The starting design is a 120-residue nanobody that lies across a mostly helical face of an EthD family reductase from Alteromonadales.

Target: MLRVAVMYPNTIDADFDFDYFQYDHLPLVKKAYQAHGLVNLEFDIAVSTTGDNKAPYLAIAYLSFKDMAAFMAAMKAEGKMVNADVKNYTSIKPTIQISKSATC

Starting nanobody: DVQLVESGGGLVQAGGSLGLSCAASGTTTNIIFMGWYRQAPGKQREMVATSLGYGYLYYADSAKGRFTISRDNAKNTVYLQMNSLKPEDTAVYYCNYARLVGVFELEDYWGQGTQVTVSS

In silico complex, binder last:
Amino acid sequence: MLRVAVMYPNTIDADFDFDYFQYDHLPLVKKAYQAHGLVNLEFDIAVSTTGDNKAPYLAIAYLSFKDMAAFMAAMKAEGKMVNADVKNYTSIKPTIQISKSATC
Amino acid sequence: DVQLVESGGGLVQAGGSLGLSCAASGTTTNIIFMGWYRQAPGKQREMVATSLGYGYLYYADSAKGRFTISRDNAKNTVYLQMNSLKPEDTAVYYCNYARLVGVFELEDYWGQGTQVTVSS
């Protein structure tokens, strides 16, 4: 499975509407991509680190797709609409990591 | 913007080999996906192989073990070596270059396609 992590850096003056993200944006994303091989959508809201440092990310979204072909098809079909909604909850430029997911 | 030129298509007998290339010109900065799709008559266009960055290679099940994708980032060129060709590989082959925009959008570019015909 392919996993896409969308990580919002915890920077000074970062604006992030957690309620819009959780209750409006992520449901929109799920609905848009479920026809294009989206297998799972999860998210994290930062709590802390194991040290004395602030959490590096305010929030992280995890999208799991069947494979690379499904991911690219979803982005091509619905990505513009989904991307246009981001301004409604943040101006933060996220860090995006694409990984192969596995279980042990 | 980006202009893509495929070459290397043609007619080959089953079991034969072809090498495809796709050269990009124009503004190619931050293109991270370089790959190949194909479309047989009456079928949907399907991904054959794609390269992400320098290290990740994806192959469709129909291509695994027979096809090899490679890229030369200095020349903005992606290659597809096709070996052990079968009649079912007959299709128009398209190169596709793409970048991830914002959070969830791909901005992509397509070549005009090159015909590959595999005779039995």

Numbering runs sequentially along each chain, with no antibody scheme. Every structure and outcome here comes from computation, and none from an assay.

The binder's F33, M47, L52, Y56 and Y58 gather around target M68, A69 and M72. In its CDR3, F104 sits among target V6, Y33, L63 and M75, V103 hydrogen-bonds through its backbone to target N83, and L106 rests on target M72, M75 and K76. That lysine also forms hydrogen bonds with binder Y37 and N96 and a salt bridge with binder D108.

All changes are in the binder, each variant being built on the incumbent, the best design so far.

## Variant 1

Benchmarked against the incumbent, F33->I/V103->T ranks about equally for predicted binding. Isoleucine keeps target M72 but loses the ring's contacts with M68 and F71. Threonine, branched like valine, preserves the backbone bond to target N83 and trades V86 for V6 and I96. Loss and gain may offset each other. Neither change is kept.

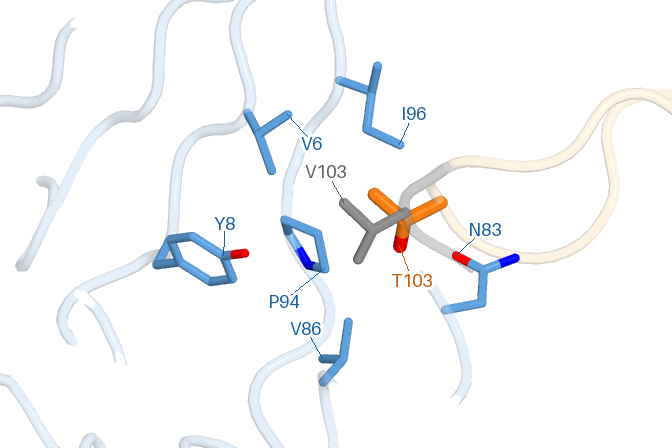
V103->T near target V6, N83, P94 and I96, with the old side chain gray, the new one orange and target residues blue. Each close-up shows one of several predicted models, with close polar atoms joined by dashes; some don't hold up in repeat predictions, and the text doesn't count them.

## Variant 2

Per the model, binding after Y56->L/F104->Y moves upward. The tyrosine leaves phenylalanine's packing partners for target H25, V29, V82, N83 and V86, hydrogen-bonds to H25, and makes backbone bonds with Y33 and N83. L56 gives up target M68 and only grazes I98 and K100. A ring that both packs and hydrogen-bonds is the likelier source of the gain, though it is not tested alone. Both changes carry forward.

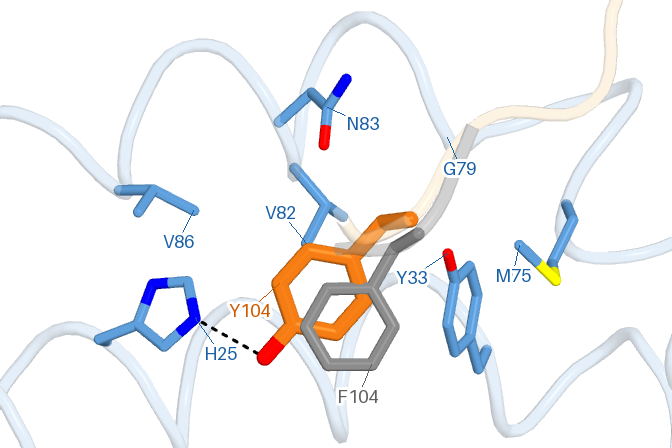
F104->Y among target H25, Y33, V82, N83 and V86.

## Variant 3

Following E105->H, the complex shows essentially unchanged predicted binding. Histidine lies against target G79 and K80, as glutamate does, and adds N83. The negative charge therefore seems dispensable, despite the neighboring lysine. The incumbent keeps E105.

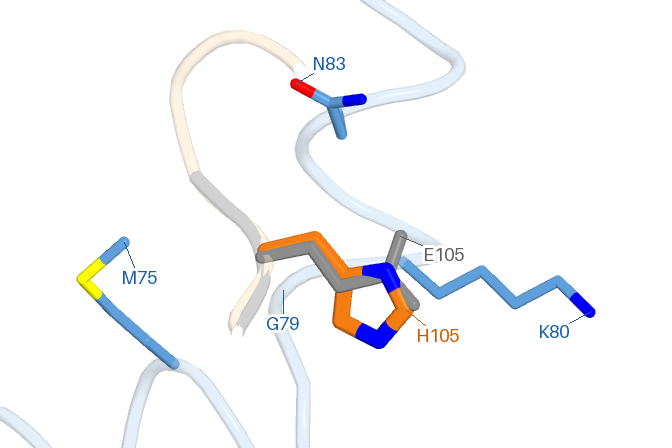
E105->H beside target G79, K80 and N83.

## Variant 4

L56->D/Y58->F/L100->S/L106->I greatly weakens predicted binding, and the model cannot place the binder reliably. In the incumbent, L106 packs against target M72 and M75 and shares a backbone bond with M75, Y58 touches M68, and the other two positions make only glancing contact. Branching near the backbone at 106 or turning two leucines polar could be responsible, but the effects cannot be separated.

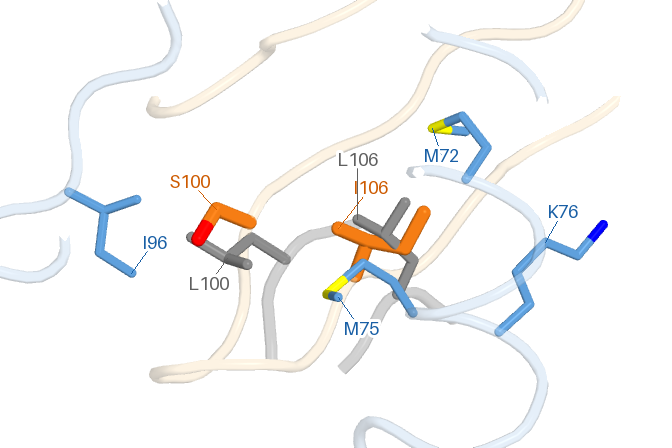
L106->I and L100->S with target M72, M75, K76 and I96.

## Variant 5

The predicted binding verdict on L52->W is worse. Tryptophan retains leucine's contacts with target M68 and I98 and adds F71 and M72. However, binder F33 loses target F71, binder M47 loses target A69, and binder L106 loses its backbone bond to target M75. The bulky ring appears to crowd a patch its neighbors already cover, so L52 stays.

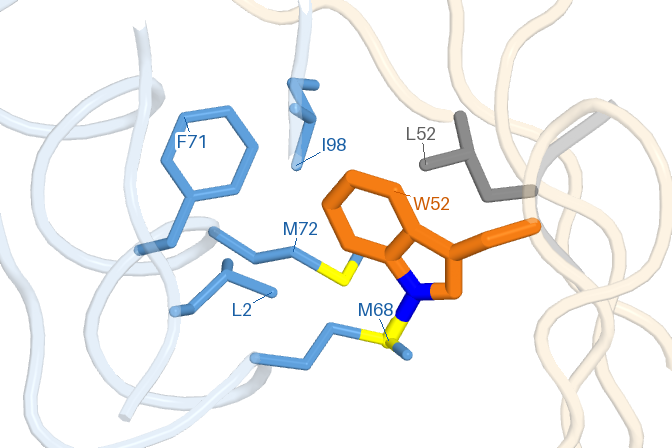
L52->W against target M68, F71, M72 and I98.

## Variant 6

Against the incumbent, L56->F/L106->Y ranks far lower for predicted binding. F56 gains packing on target L2, M68 and K100, but Y106 holds only M75, without M72 or the backbone bond. Binder V101 and Y104 also lose backbone bonds to target N83 and Y33, respectively. A rigid ring at 106 plausibly unsettles CDR3, although F56 may contribute.

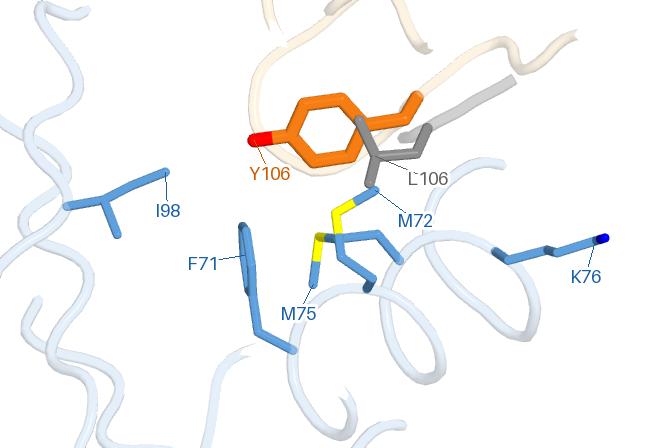
L106->Y near target F71, M72, M75 and K76.

## Variant 7

After Y58->F, modelled binding moves neither up nor down appreciably. Either ring packs on target M68, and the starting hydrogen bond to target D67 is already absent in this incumbent, so the hydroxyl seems to add little. Binder N96 loses its bond to target K76 while binder L106 gains packing there. Y58 stays.

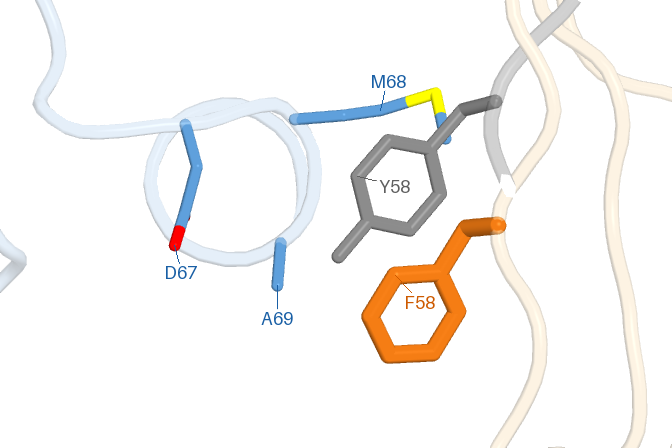
Y58->F beside target D67, M68 and A69.

## Variant 8

Following F33->Y/L56->I/L100->M/L106->I, the complex shows severely impaired predicted binding. The new tyrosine keeps only target M72, dropping M68 and F71, and I56 touches target K100. M100 reaches target I96 and I98, while I106 spreads over F71, M72, M75 and K76 but lacks leucine's backbone bond. The added hydrophobic contact evidently does not compensate, and no single change can be blamed.

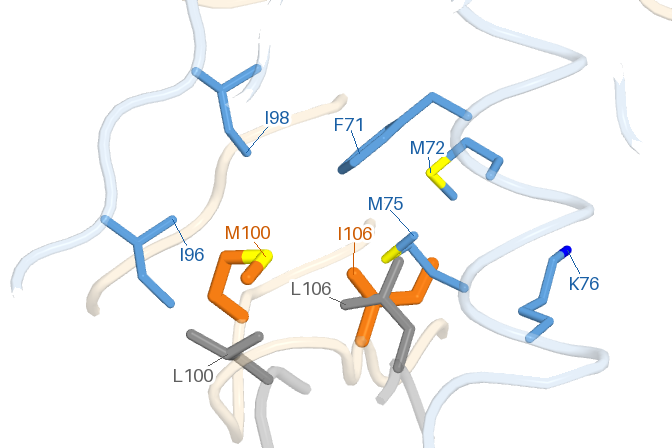
L106->I and L100->M with target F71, M72, M75, K76, I96 and I98.

## Variant 9

F33->L/A98->P/Y104->N/L106->V sharply weakens predicted binding, leaving no trustworthy docked arrangement. The changes remove the ring over target M68, F71 and M72, replace the ring that reaches H25, and shorten the side chain on M75. Proline also constrains the CDR3 backbone. Any of these could contribute.

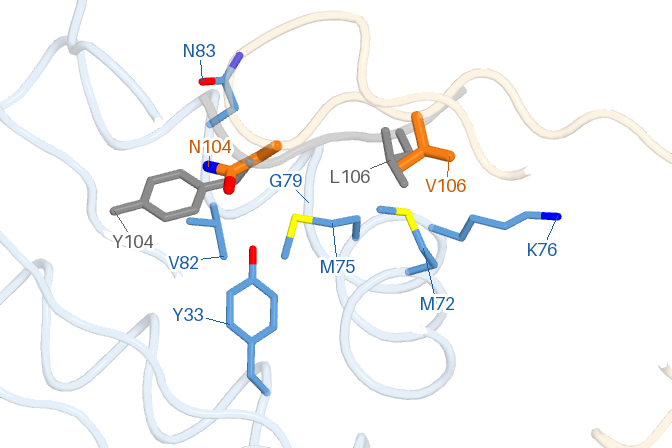
Y104->N and L106->V with target Y33, M72, M75, V82 and N83.

## Variant 10

The predicted binding verdict on I32->N is improved. Neither side chain makes lasting contact with the target, but binder L56, Y58 and L100 gain packing on target K100, A69 and I96, respectively. The effect looks indirect, perhaps through CDR1 shape, and the contacts do not establish a cause. N32 joins the incumbent.

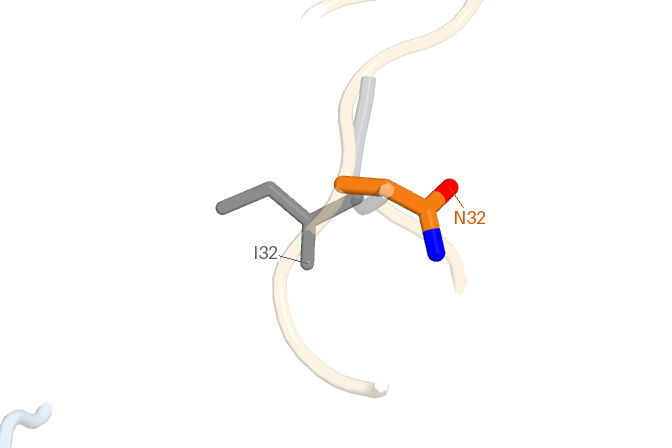
I32->N, with no target residue close enough to be drawn.

## Variant 11

Benchmarked against the new incumbent, N96->D/L106->W ranks far lower for predicted binding. Aspartate might seem a natural partner for target K76, yet it loses asparagine's hydrogen bond and only brushes M72. Tryptophan adds target F71 but forfeits the backbone bond to M75, and binder Y104 loses its bonds to target H25 and Y33. As in variant 6, a large ring at 106 accompanies a loss of hydrogen bonds along CDR3.

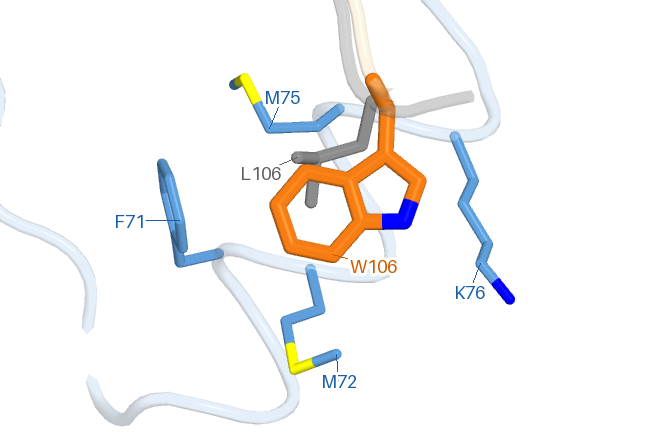
L106->W against target F71, M72, M75 and K76.

## Variant 12

Per the model, binding after V103->M/Y104->R moves steeply downward. Methionine touches target P94 and I96 but loses V6, V86 and the backbone bond to N83. Arginine hydrogen-bonds to target Y8 and H25, yet packs only on V82 and lacks tyrosine's backbone bonds. Reaching H25 is apparently not enough, and a flexible, charged chain probably suits this valine-lined pocket poorly.

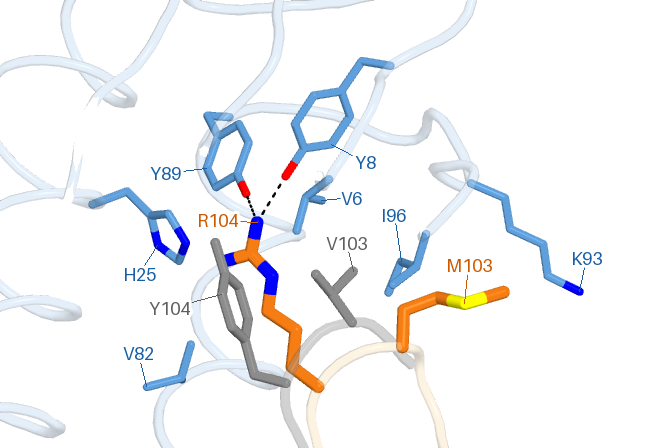
Y104->R and V103->M among target V6, Y8, H25, V82 and I96.

## Variant 13

Following F33->V/G102->L/Y104->Q/L106->D, the complex shows greatly impaired predicted binding, and its geometry is uncertain. Two aromatic rings disappear, leucine replaces a flexible glycine near target N83 and I96, and a charge takes the place of the leucine on target M72 and M75. Each is a plausible liability, but none is isolated.

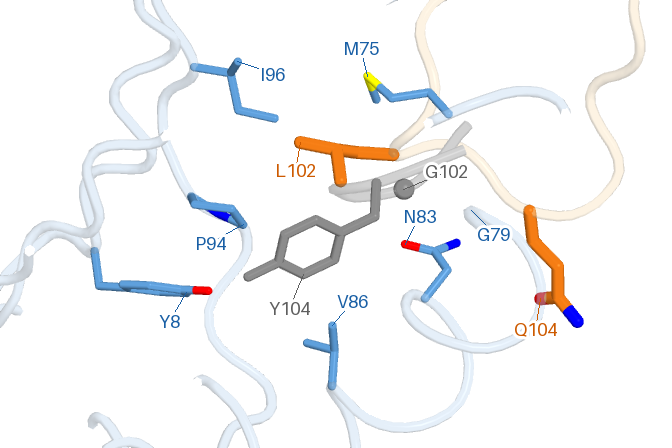
Y104->Q and G102->L, laid onto the earlier design's pose, near target Y8, N83, V86 and I96.

## Variant 14

L100->Y/Y104->R strongly weakens predicted binding, and the binder shifts on the target. Y100 gives up target I96 and merely skims F71 and I98. R104 now touches only target I96, with tyrosine's hydrogen bonds all gone. Both arginine variants fare badly, which points toward position 104, although each carries a second change.

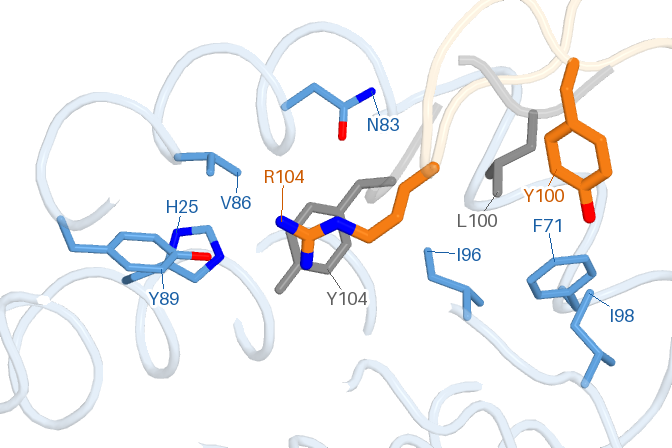
Y104->R and L100->Y with target H25, F71, V86, I96 and I98.

## Variant 15

The predicted binding verdict on N96->S/L100->Y/E105->D/L106->T is far worse, with no dependable placement of the binder. Shorter side chains replace those that reach target K76, the G79, K80 and N83 patch, and M72 and M75, while a bulkier one replaces the leucine on target I96. Together they may leave CDR3 a poor fit for the surface.

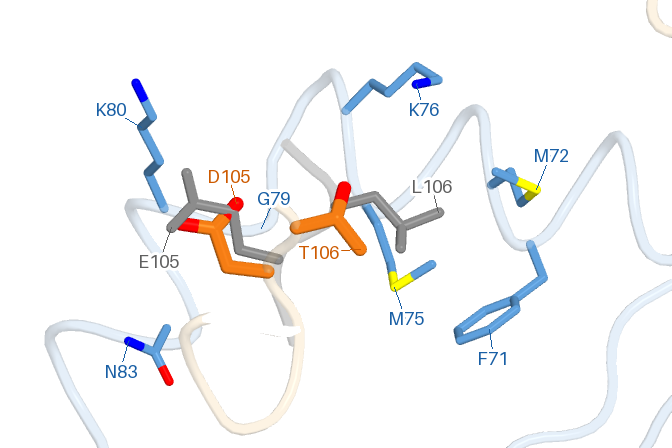
E105->D and L106->T with target M72, M75, K76, G79, K80 and N83.

## Variant 16

Against the incumbent, T28->S/L52->A/L56->Y/E105->H ranks higher for predicted binding. Position 28 stays clear of the target, A52 gives up target I98, and the restored Y56 packs on target M68 and K100 as leucine does. H105 keeps glutamate's packing and adds hydrogen bonds to the backbone of target M75 and K80, while binder L106 gains target F71. Histidine alone makes no clear difference in variant 3, so any benefit from it may depend on its surroundings. All four changes carry forward.

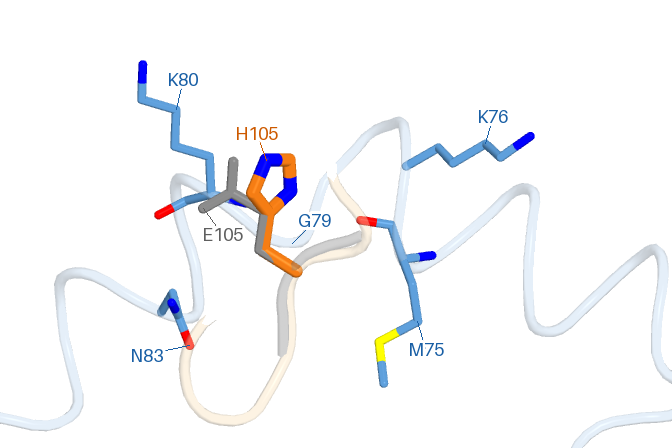
E105->H beside target M75, K76, G79, K80 and N83.

## The resulting design

Variant 16 is the overall best. It has a confidently modelled interface and far better predicted binding than the start, from which it differs by T28->S/I32->N/L52->A/F104->Y/E105->H.

Final nanobody: DVQLVESGGGLVQAGGSLGLSCAASGTSTNINFMGWYRQAPGKQREMVATSAGYGYLYYADSAKGRFTISRDNAKNTVYLQMNSLKPEDTAVYYCNYARLVGVYHLEDYWGQGTQVTVSS

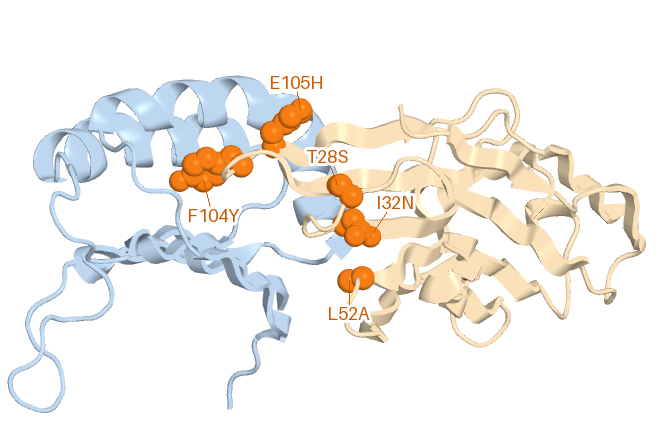
The final complex, with the target pale blue, the binder pale orange and side chains that differ from the start as orange spheres.

## What this target wants

The predictions favor a CDR3 that combines hydrophobic packing with backbone hydrogen bonds to target Y33, M75 and N83. Binder position 104 favors tyrosine, with its ring among target V29, V82 and V86 and a hydrogen bond to H25. Position 106 favors leucine against target M72 and M75. Every variant replacing Y104 or L106 has far worse predicted binding, as does every one replacing L100, though always alongside other changes. Position 103 appears to suit a small branched residue, and 105 accepts glutamate or histidine.

Around target M68, the favored design keeps aromatic rings at binder 33, 56 and 58, with some tolerance at each, and a small residue at 52. Asparagine is preferred to isoleucine at binder 32. Binder Y37, N96 and D108 remain as polar partners for target K76, although the Y37 or N96 bond can lapse without a clear predicted cost.

The predictions argue against tryptophan at binder 52, arginine or amide side chains at 104, and aromatic, beta-branched or charged replacements at 106. Extra side-chain contact is not favored when it costs CDR3 its backbone hydrogen bonds.